The target is thymidylate kinase from Campylobacter fetus subsp. fetus, an enzyme that phosphorylates dTMP on the way to DNA synthesis. Its binding site is mostly helical, flanked by loops, and mixes charged side chains with aromatic and aliphatic patches.

Target sequence: MLVNFEGVDGVGKSTQISLLKEFRNDAVITKEPGGTEFGLMVRDYLLKNASKISNKTEIFLFLADRAEHYEKVLKPNYANLVLNDRSFVSGMAYAMANDSSLDIGLLLDLNKFALNSDLGDKFVFLKADEILLRNRLFSRGTSDEIEMRGIEYLMRVQGFMSIILSDLKFDVLEIDASLEVLEIQEKIRKFI

Starting 63-residue minibinder: MSFLENLTGDGALDEIEDWYLDQQRAIRAAYGGTDEYARQLAQLERLYEELKRIVAEKRKERQ

Backbone model:
Amino acid sequence: MLVNFEGVDGVGKSTQISLLKEFRNDAVITKEPGGTEFGLMVRDYLLKNASKISNKTEIFLFLADRAEHYEKVLKPNYANLVLNDRSFVSGMAYAMANDSSLDIGLLLDLNKFALNSDLGDKFVFLKADEILLRNRLFSRGTSDEIEMRGIEYLMRVQGFMSIILSDLKFDVLEIDASLEVLEIQEKIRKFI
Amino acid sequence: MSFLENLTGDGALDEIEDWYLDQQRAIRAAYGGTDEYARQLAQLERLYEELKRIVAEKRKERQ
């Protein structure tokens, strides 16, 4: 069973995945990008060079990571519980946040190609409001300009995540990320 | 609670890296093609390096 965890930075995906691993110690934990040796190279390249490449180049790099991750991790584990930190939903949401003129149908078809149409069984979607993101992502030393820009962008990404998950009719658990950590975990365990 | 309060966890560097990637994308969306772009990236990079130093210092304190 493939469970994809979705949400912008600061919503607590890794915390919930780690706690769920304690409950289901047979689970395989993985992530995108960086779930494979090749994926780690893609992640490192993006950390150093994302500002120097086009939006389309970035999309294709994430698709390449996703295709390798499918072949090396997701496909071989089809009989296991797999907990995936980010999925094609993140890839589509970031792409659309960077260029809202992109066709959601085209982006979906590219990801179906990369994943051999194996999109996953369940989605856990952790949602945040602006106050939560401000409190979790920014320190007292951060300028108001950095905070406003970062929050606005992440709220756009989250908005596209919501649209993609709603329109595609997946088995989705949507959770308010401001709930207590163990309350969120209890909902996830009942859903899995 | 901010992710800065949890910077001693095993995943703290990965969380800072994910944040840094998102901030680079945000700057590109807001300032790409403008004279301000380089200044905004330099400001972000200084903050990123500071966050990495904090993680390293907190890990030493736990040893």

The binder's second helix makes most of the contacts, and every swap below is in the binder. All structures and binding effects here are computational estimates that experiments would have to confirm.

## Design 1: p.Glu17Ile and p.Arg39Lys

Binder Glu17 forms a salt bridge with target Arg43 and rests against target Leu47, while binder Arg39 has no steady contact. The pair of swaps is predicted to bind far worse. No reliable pose emerges. Losing the salt bridge is a plausible cause, though neither swap is tested alone.

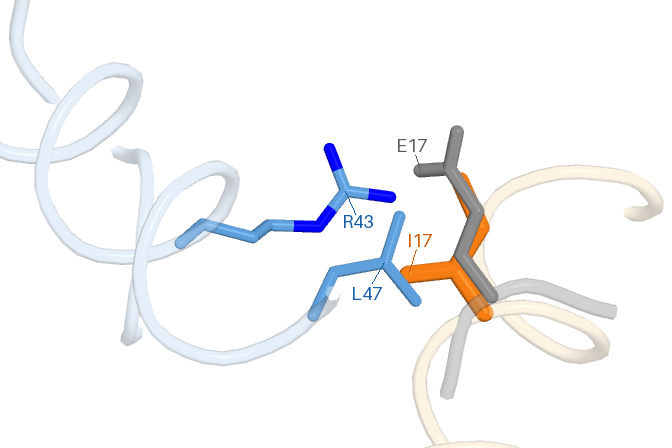
p.Glu17Ile beside target Arg43 and Leu47, with the old side chain gray, the new one orange and target residues blue. Here and below, any dashes link polar atoms that lie close in one sampled model; the text counts only contacts that most of the models share.

## Design 2: p.Ala30Asn

Binder Ala30 sits against target Arg149. The calculation disfavors asparagine here. The binder cannot be placed with confidence, so it is only an inference that this spot prefers a small, nonpolar, helix-friendly residue.

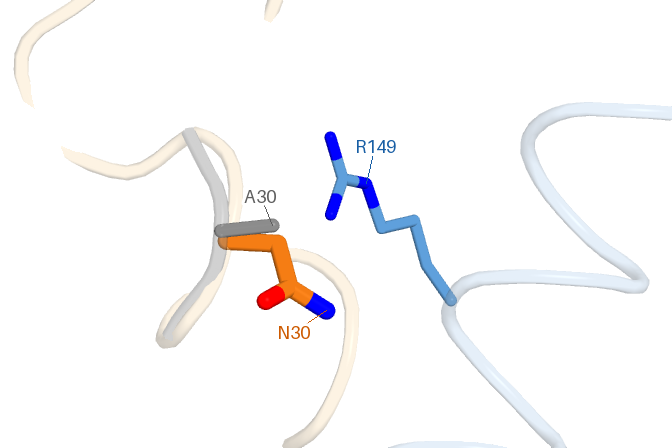
p.Ala30Asn beside target Arg149.

## Design 3: p.Trp19Tyr and p.Arg28Glu

Binder Trp19 touches target Leu137 and makes a backbone hydrogen bond with target Asp9. Binder Arg28 hydrogen-bonds to the target backbone at Ala50 and Ile53. Predicted affinity is far lower, and the pose is uncertain. Glutamate cannot donate hydrogen bonds to backbone carbonyls, and tyrosine offers a smaller ring, so either swap could be responsible.

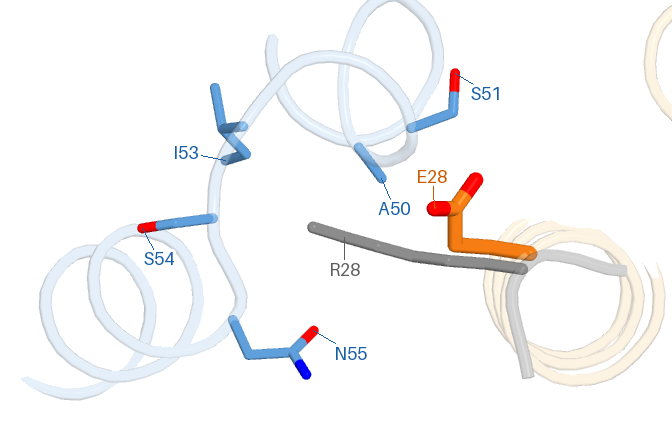
p.Arg28Glu near target Ala50, Ile53 and Asn55.

## Design 4: p.Asp14Glu

Binder Asp14 pairs with target Lys31 and has a backbone hydrogen bond with target Arg43. Predicted affinity is essentially unchanged. Glutamate keeps the salt bridge but not the hydrogen bond, suggesting that charge matters more than length here. The starting design remains the running best.

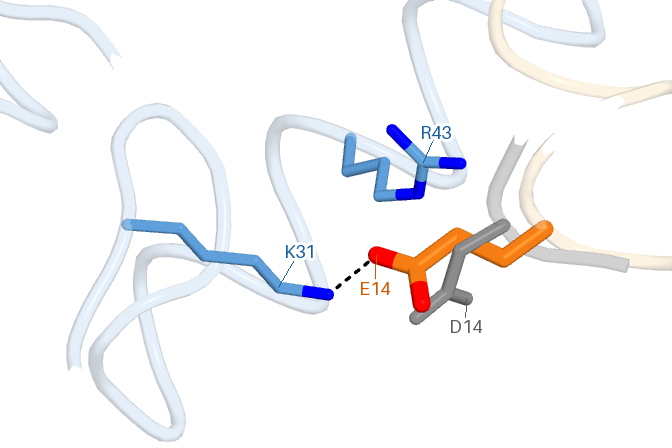
p.Asp14Glu with target Lys31 and Arg43.

## Design 5: p.Ala30Trp and p.Gln43Phe

Binder Ala30 meets target Arg149, and binder Gln43, on the third helix, meets target Ile146. This combination is strongly disfavored by the calculation and yields no dependable pose. Two bulky rings may crowd the interface, but their effects cannot be separated.

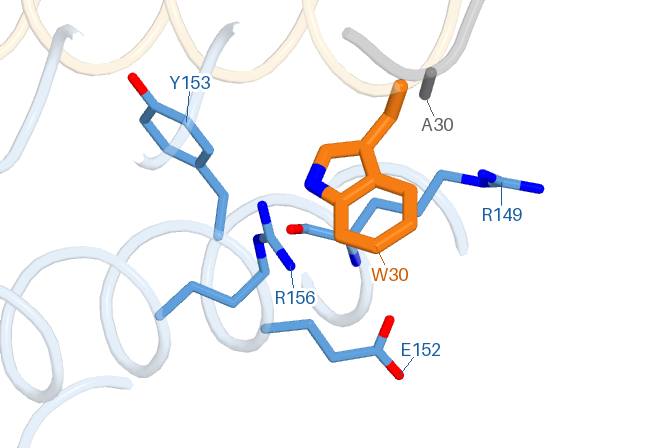
p.Ala30Trp near target Arg149, Glu152, Tyr153 and Arg156.

## Design 6: p.Asp18Lys and p.Ala26Gly

Binder Asp18 bridges to target Arg43, while lying near the like-charged target Asp9. Binder Ala26 nestles against target Arg149 and Tyr153. The design is predicted to bind much worse, with no trustworthy pose. Lysine would put a positive charge beside an arginine, while glycine removes a packing methyl group and tends to loosen helices. Both could contribute.

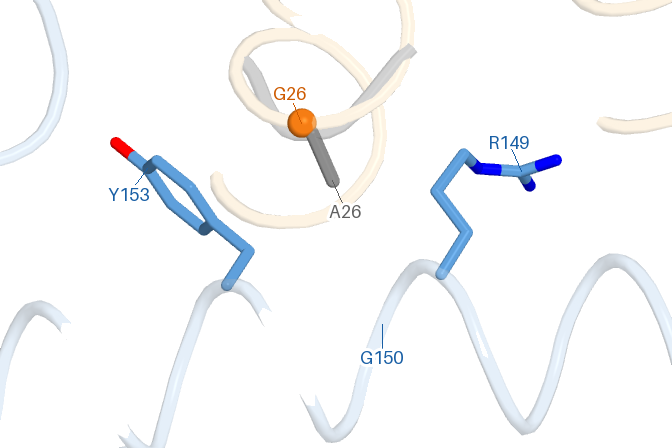
p.Ala26Gly, overlaid on the earlier pose, with target Arg149, Gly150 and Tyr153.

## Design 7: p.Arg28Lys and p.Gln40Phe

Binder Arg28 bonds to the backbone of target Ala50 and Ile53, and binder Gln40 hydrogen-bonds to target Arg149. Predicted affinity is higher, and both swaps enter the running best.

Lys28 keeps those backbone bonds and adds a hydrogen bond to target Asn55. Phe40 trades its predecessor's polar contact for packing against target Glu145. Lysine's compact charged tip may suit this cluster of acceptors, but the gain belongs to the pair.

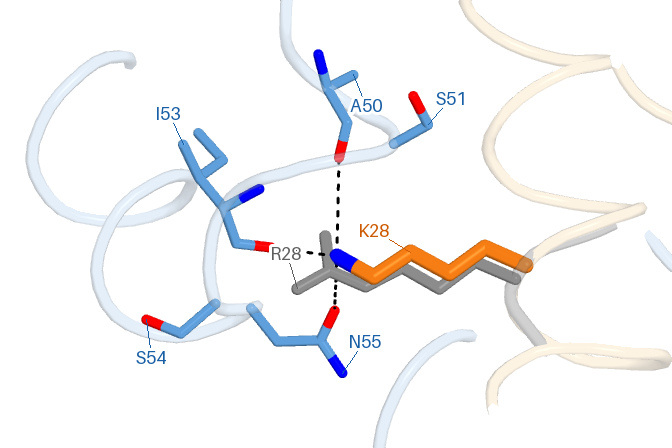
p.Arg28Lys with target Ala50, Ile53 and Asn55.

## Design 8: p.Gln23Asn and p.Phe40Asp

In the running best, binder Gln23 touches target Phe138, and binder Phe40 lies against target Glu145. The calculation strongly disfavors these swaps and gives no clear pose. Aspartate could be repelled by Glu145, and the shorter asparagine may fall short of Phe138.

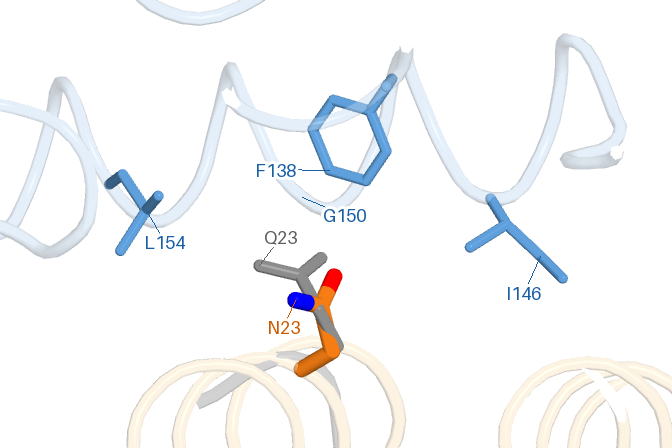
p.Gln23Asn near target Phe138, Ile146, Gly150 and Leu154.

## Design 9: p.Glu17Ser and p.Gln23Arg

Binder Glu17 engages target Arg43 and Leu47, while binder Gln23 contacts target Phe138. Binding is predicted to be far worse, and the placement is unreliable. Serine cannot make the salt bridge, and arginine brings a long, charged side chain to a largely nonpolar patch. Either might explain the drop.

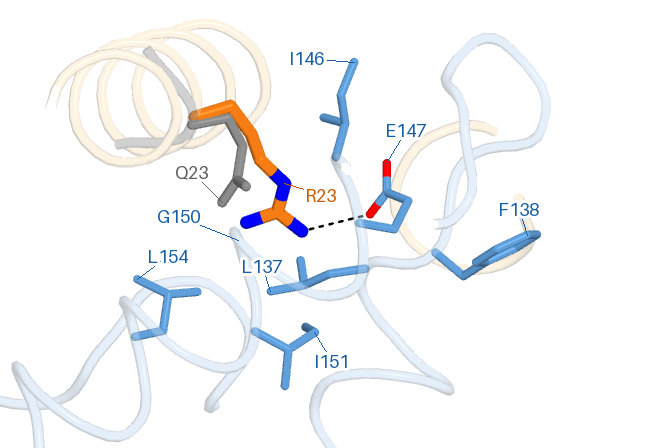
p.Gln23Arg near target Leu137, Phe138, Ile146 and Leu154.

## Design 10: p.Leu21Ile

Binder Leu21 leans on target Leu46. Its isomer gives lower predicted affinity. Ile21 touches both target Leu46 and Leu47, and binder Gln24 gains contacts, although binder Lys28 loses its bond to target Asn55. These mixed changes do not clearly explain the result. Isoleucine's branching near the backbone may suit the helix less well.

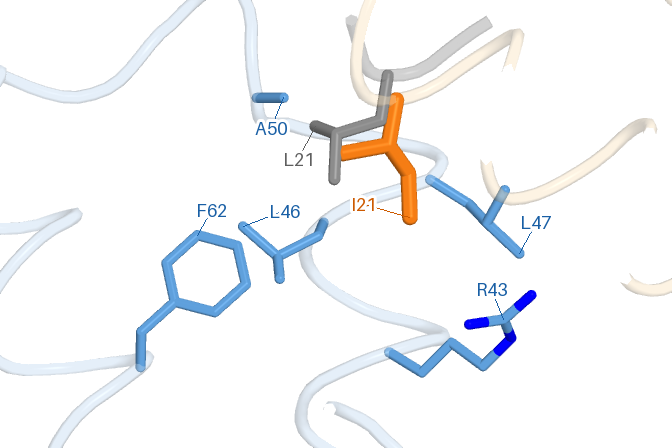
p.Leu21Ile with target Arg43, Leu46, Leu47, Ala50 and Phe62.

## Design 11: p.Asp18Glu and p.Arg25Asn

Binder Asp18 sits between target Arg43 and Asp9. Binder Arg25 forms a salt bridge with target Glu58 and lies among target Phe62, Tyr94 and Tyr153. Predicted affinity falls sharply, and no convincing pose remains. Asparagine lacks arginine's reach and charge, making it the likelier culprit, though the longer acid at position 18 may also matter.

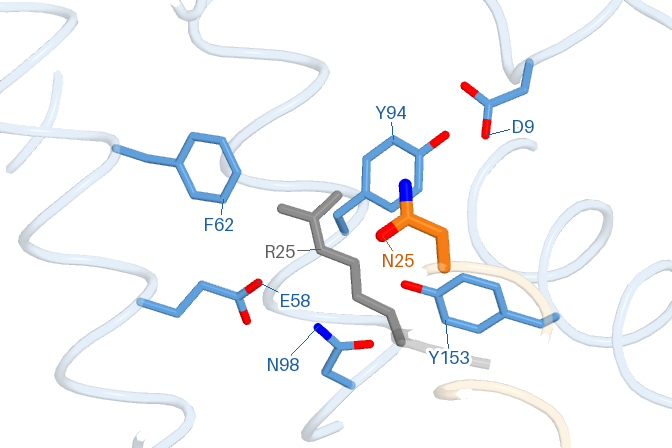
p.Arg25Asn near target Glu58, Phe62, Tyr94 and Tyr153.

## Design 12: p.Glu15Phe and p.Gln43Glu

Binder Glu15 hydrogen-bonds to target Ser14, while binder Gln43 only grazes target Ser143 and Ile146. The calculation favors the pair, which is carried into the running best.

Phe15 now rests on target Leu137, and binder Glu43 hydrogen-bonds to Ser143 while packing against Ile146. Binder Phe3 also gains contacts with target Leu137, Phe138 and Ser139. Covering nonpolar surface and giving a hydroxyl a charged partner could both help.

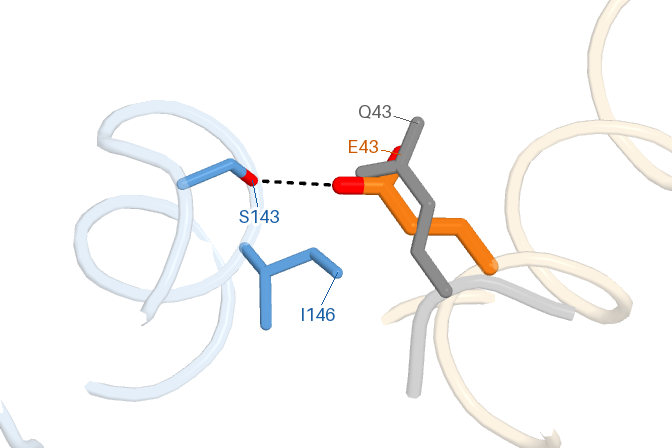
p.Gln43Glu with target Ser143 and Ile146.

## Design 13: p.Ala29Val

Binder Ala29 touches target Tyr153. With valine, the design is predicted to bind better and becomes the running best. Val29 keeps the same partner, and binder Trp19 picks up target Phe138. The extra methyl groups probably fit more snugly against the tyrosine ring.

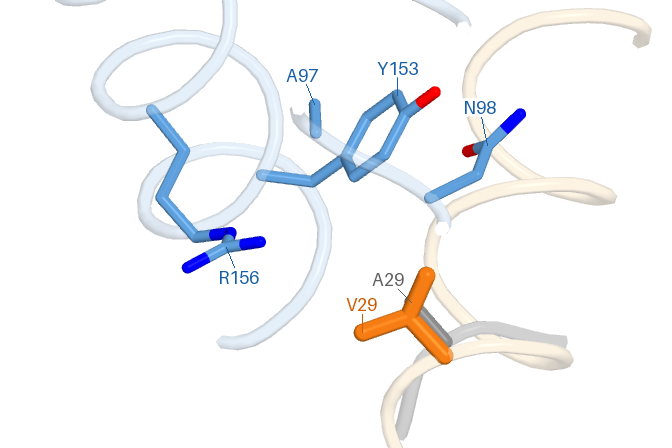
p.Ala29Val with target Ala97, Asn98, Tyr153 and Arg156.

## Design 14: p.Ala30Asn

Binder Ala30 still lies against target Arg149, now with valine as its neighbor in the helix. Predicted affinity is lower, as in design 2. This time the pose holds: Asn30 touches Arg149, and binder Val29 reaches target Asn98. The amide finds no hydrogen bond with the target, so it may pay for lost water and helix stability with little in return.

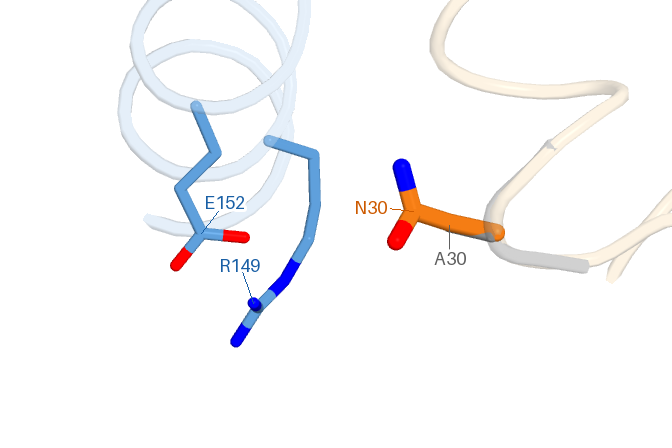
p.Ala30Asn with target Arg149 and Glu152.

## Design 15: p.Glu17Ile and p.Gln23Phe

Binder Glu17 pairs with target Arg43 and touches target Leu47, and binder Gln23 meets target Phe138. The calculation disfavors this combination.

Ile17 keeps Leu47 but loses the salt bridge, and binder Asp14 picks up Arg43. Phe23 spreads across target Phe138, Ile146 and Gly150, while binder Trp19 loses Phe138 and binder Tyr37 loses its bond to the target Ser51 backbone. The added packing apparently fails to offset these losses, though neither swap can be blamed alone.

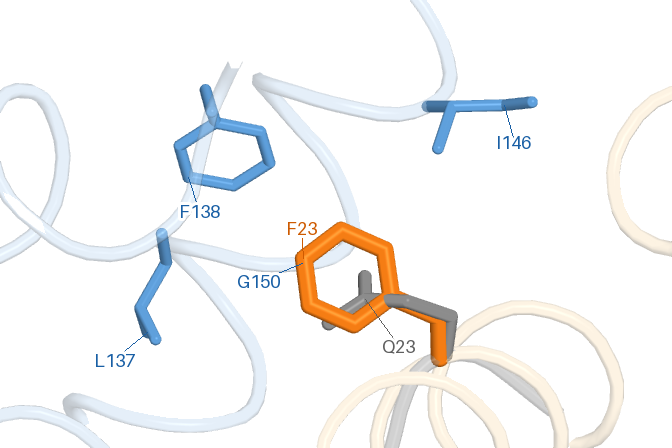
p.Gln23Phe with target Leu137, Phe138, Ile146 and Gly150.

## What this target wants

Design 13 is the overall best, carrying p.Glu15Phe, p.Arg28Lys, p.Ala29Val, p.Gln40Phe and p.Gln43Glu. It is predicted to bind far better than the start, with a confidently modelled interface.

Final sequence: MSFLENLTGDGALDFIEDWYLDQQRAIKVAYGGTDEYARFLAELERLYEELKRIVAEKRKERQ

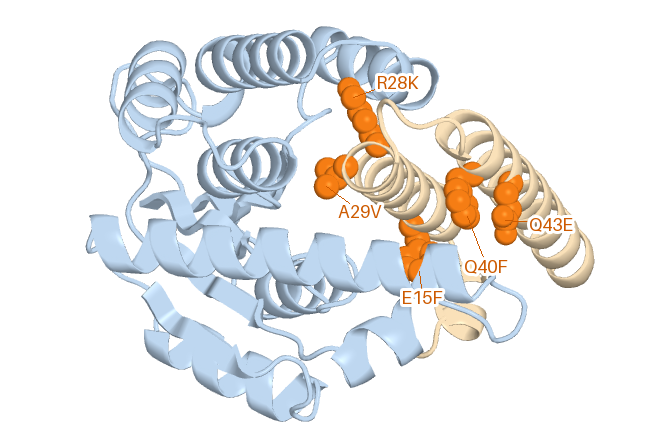
The final complex, with the target pale blue, the binder pale orange and the changed side chains as orange spheres.

The predictions favor a central helix with matched charges: acids at binder positions 14, 17 and 18 for target Lys31 and Arg43, and arginine at 25 for target Glu58 and its aromatic neighbors. Lysine at 28 supplies hydrogen bonds to the target's Ile53 backbone and Asn55.

Around these, the favored binder has aromatic rings at 3, 15 and 19 on the target's Leu137 loop, leucine at 21 against target Leu46 and Leu47, and valine at 29 on target Tyr153. It keeps glutamine at 23 and alanine at 26 and 30. On the third helix, Phe40 and Glu43 meet target Glu145, Ser143 and Ile146.

The clearest swaps to avoid are asparagine at 30 and isoleucine at 21, each disfavored on its own. Removing or reversing charge at 17, 18, 25 or 28 also looks risky, as does replacing Gln23, though that evidence comes only from paired swaps. Added contacts alone do not guarantee higher predicted affinity.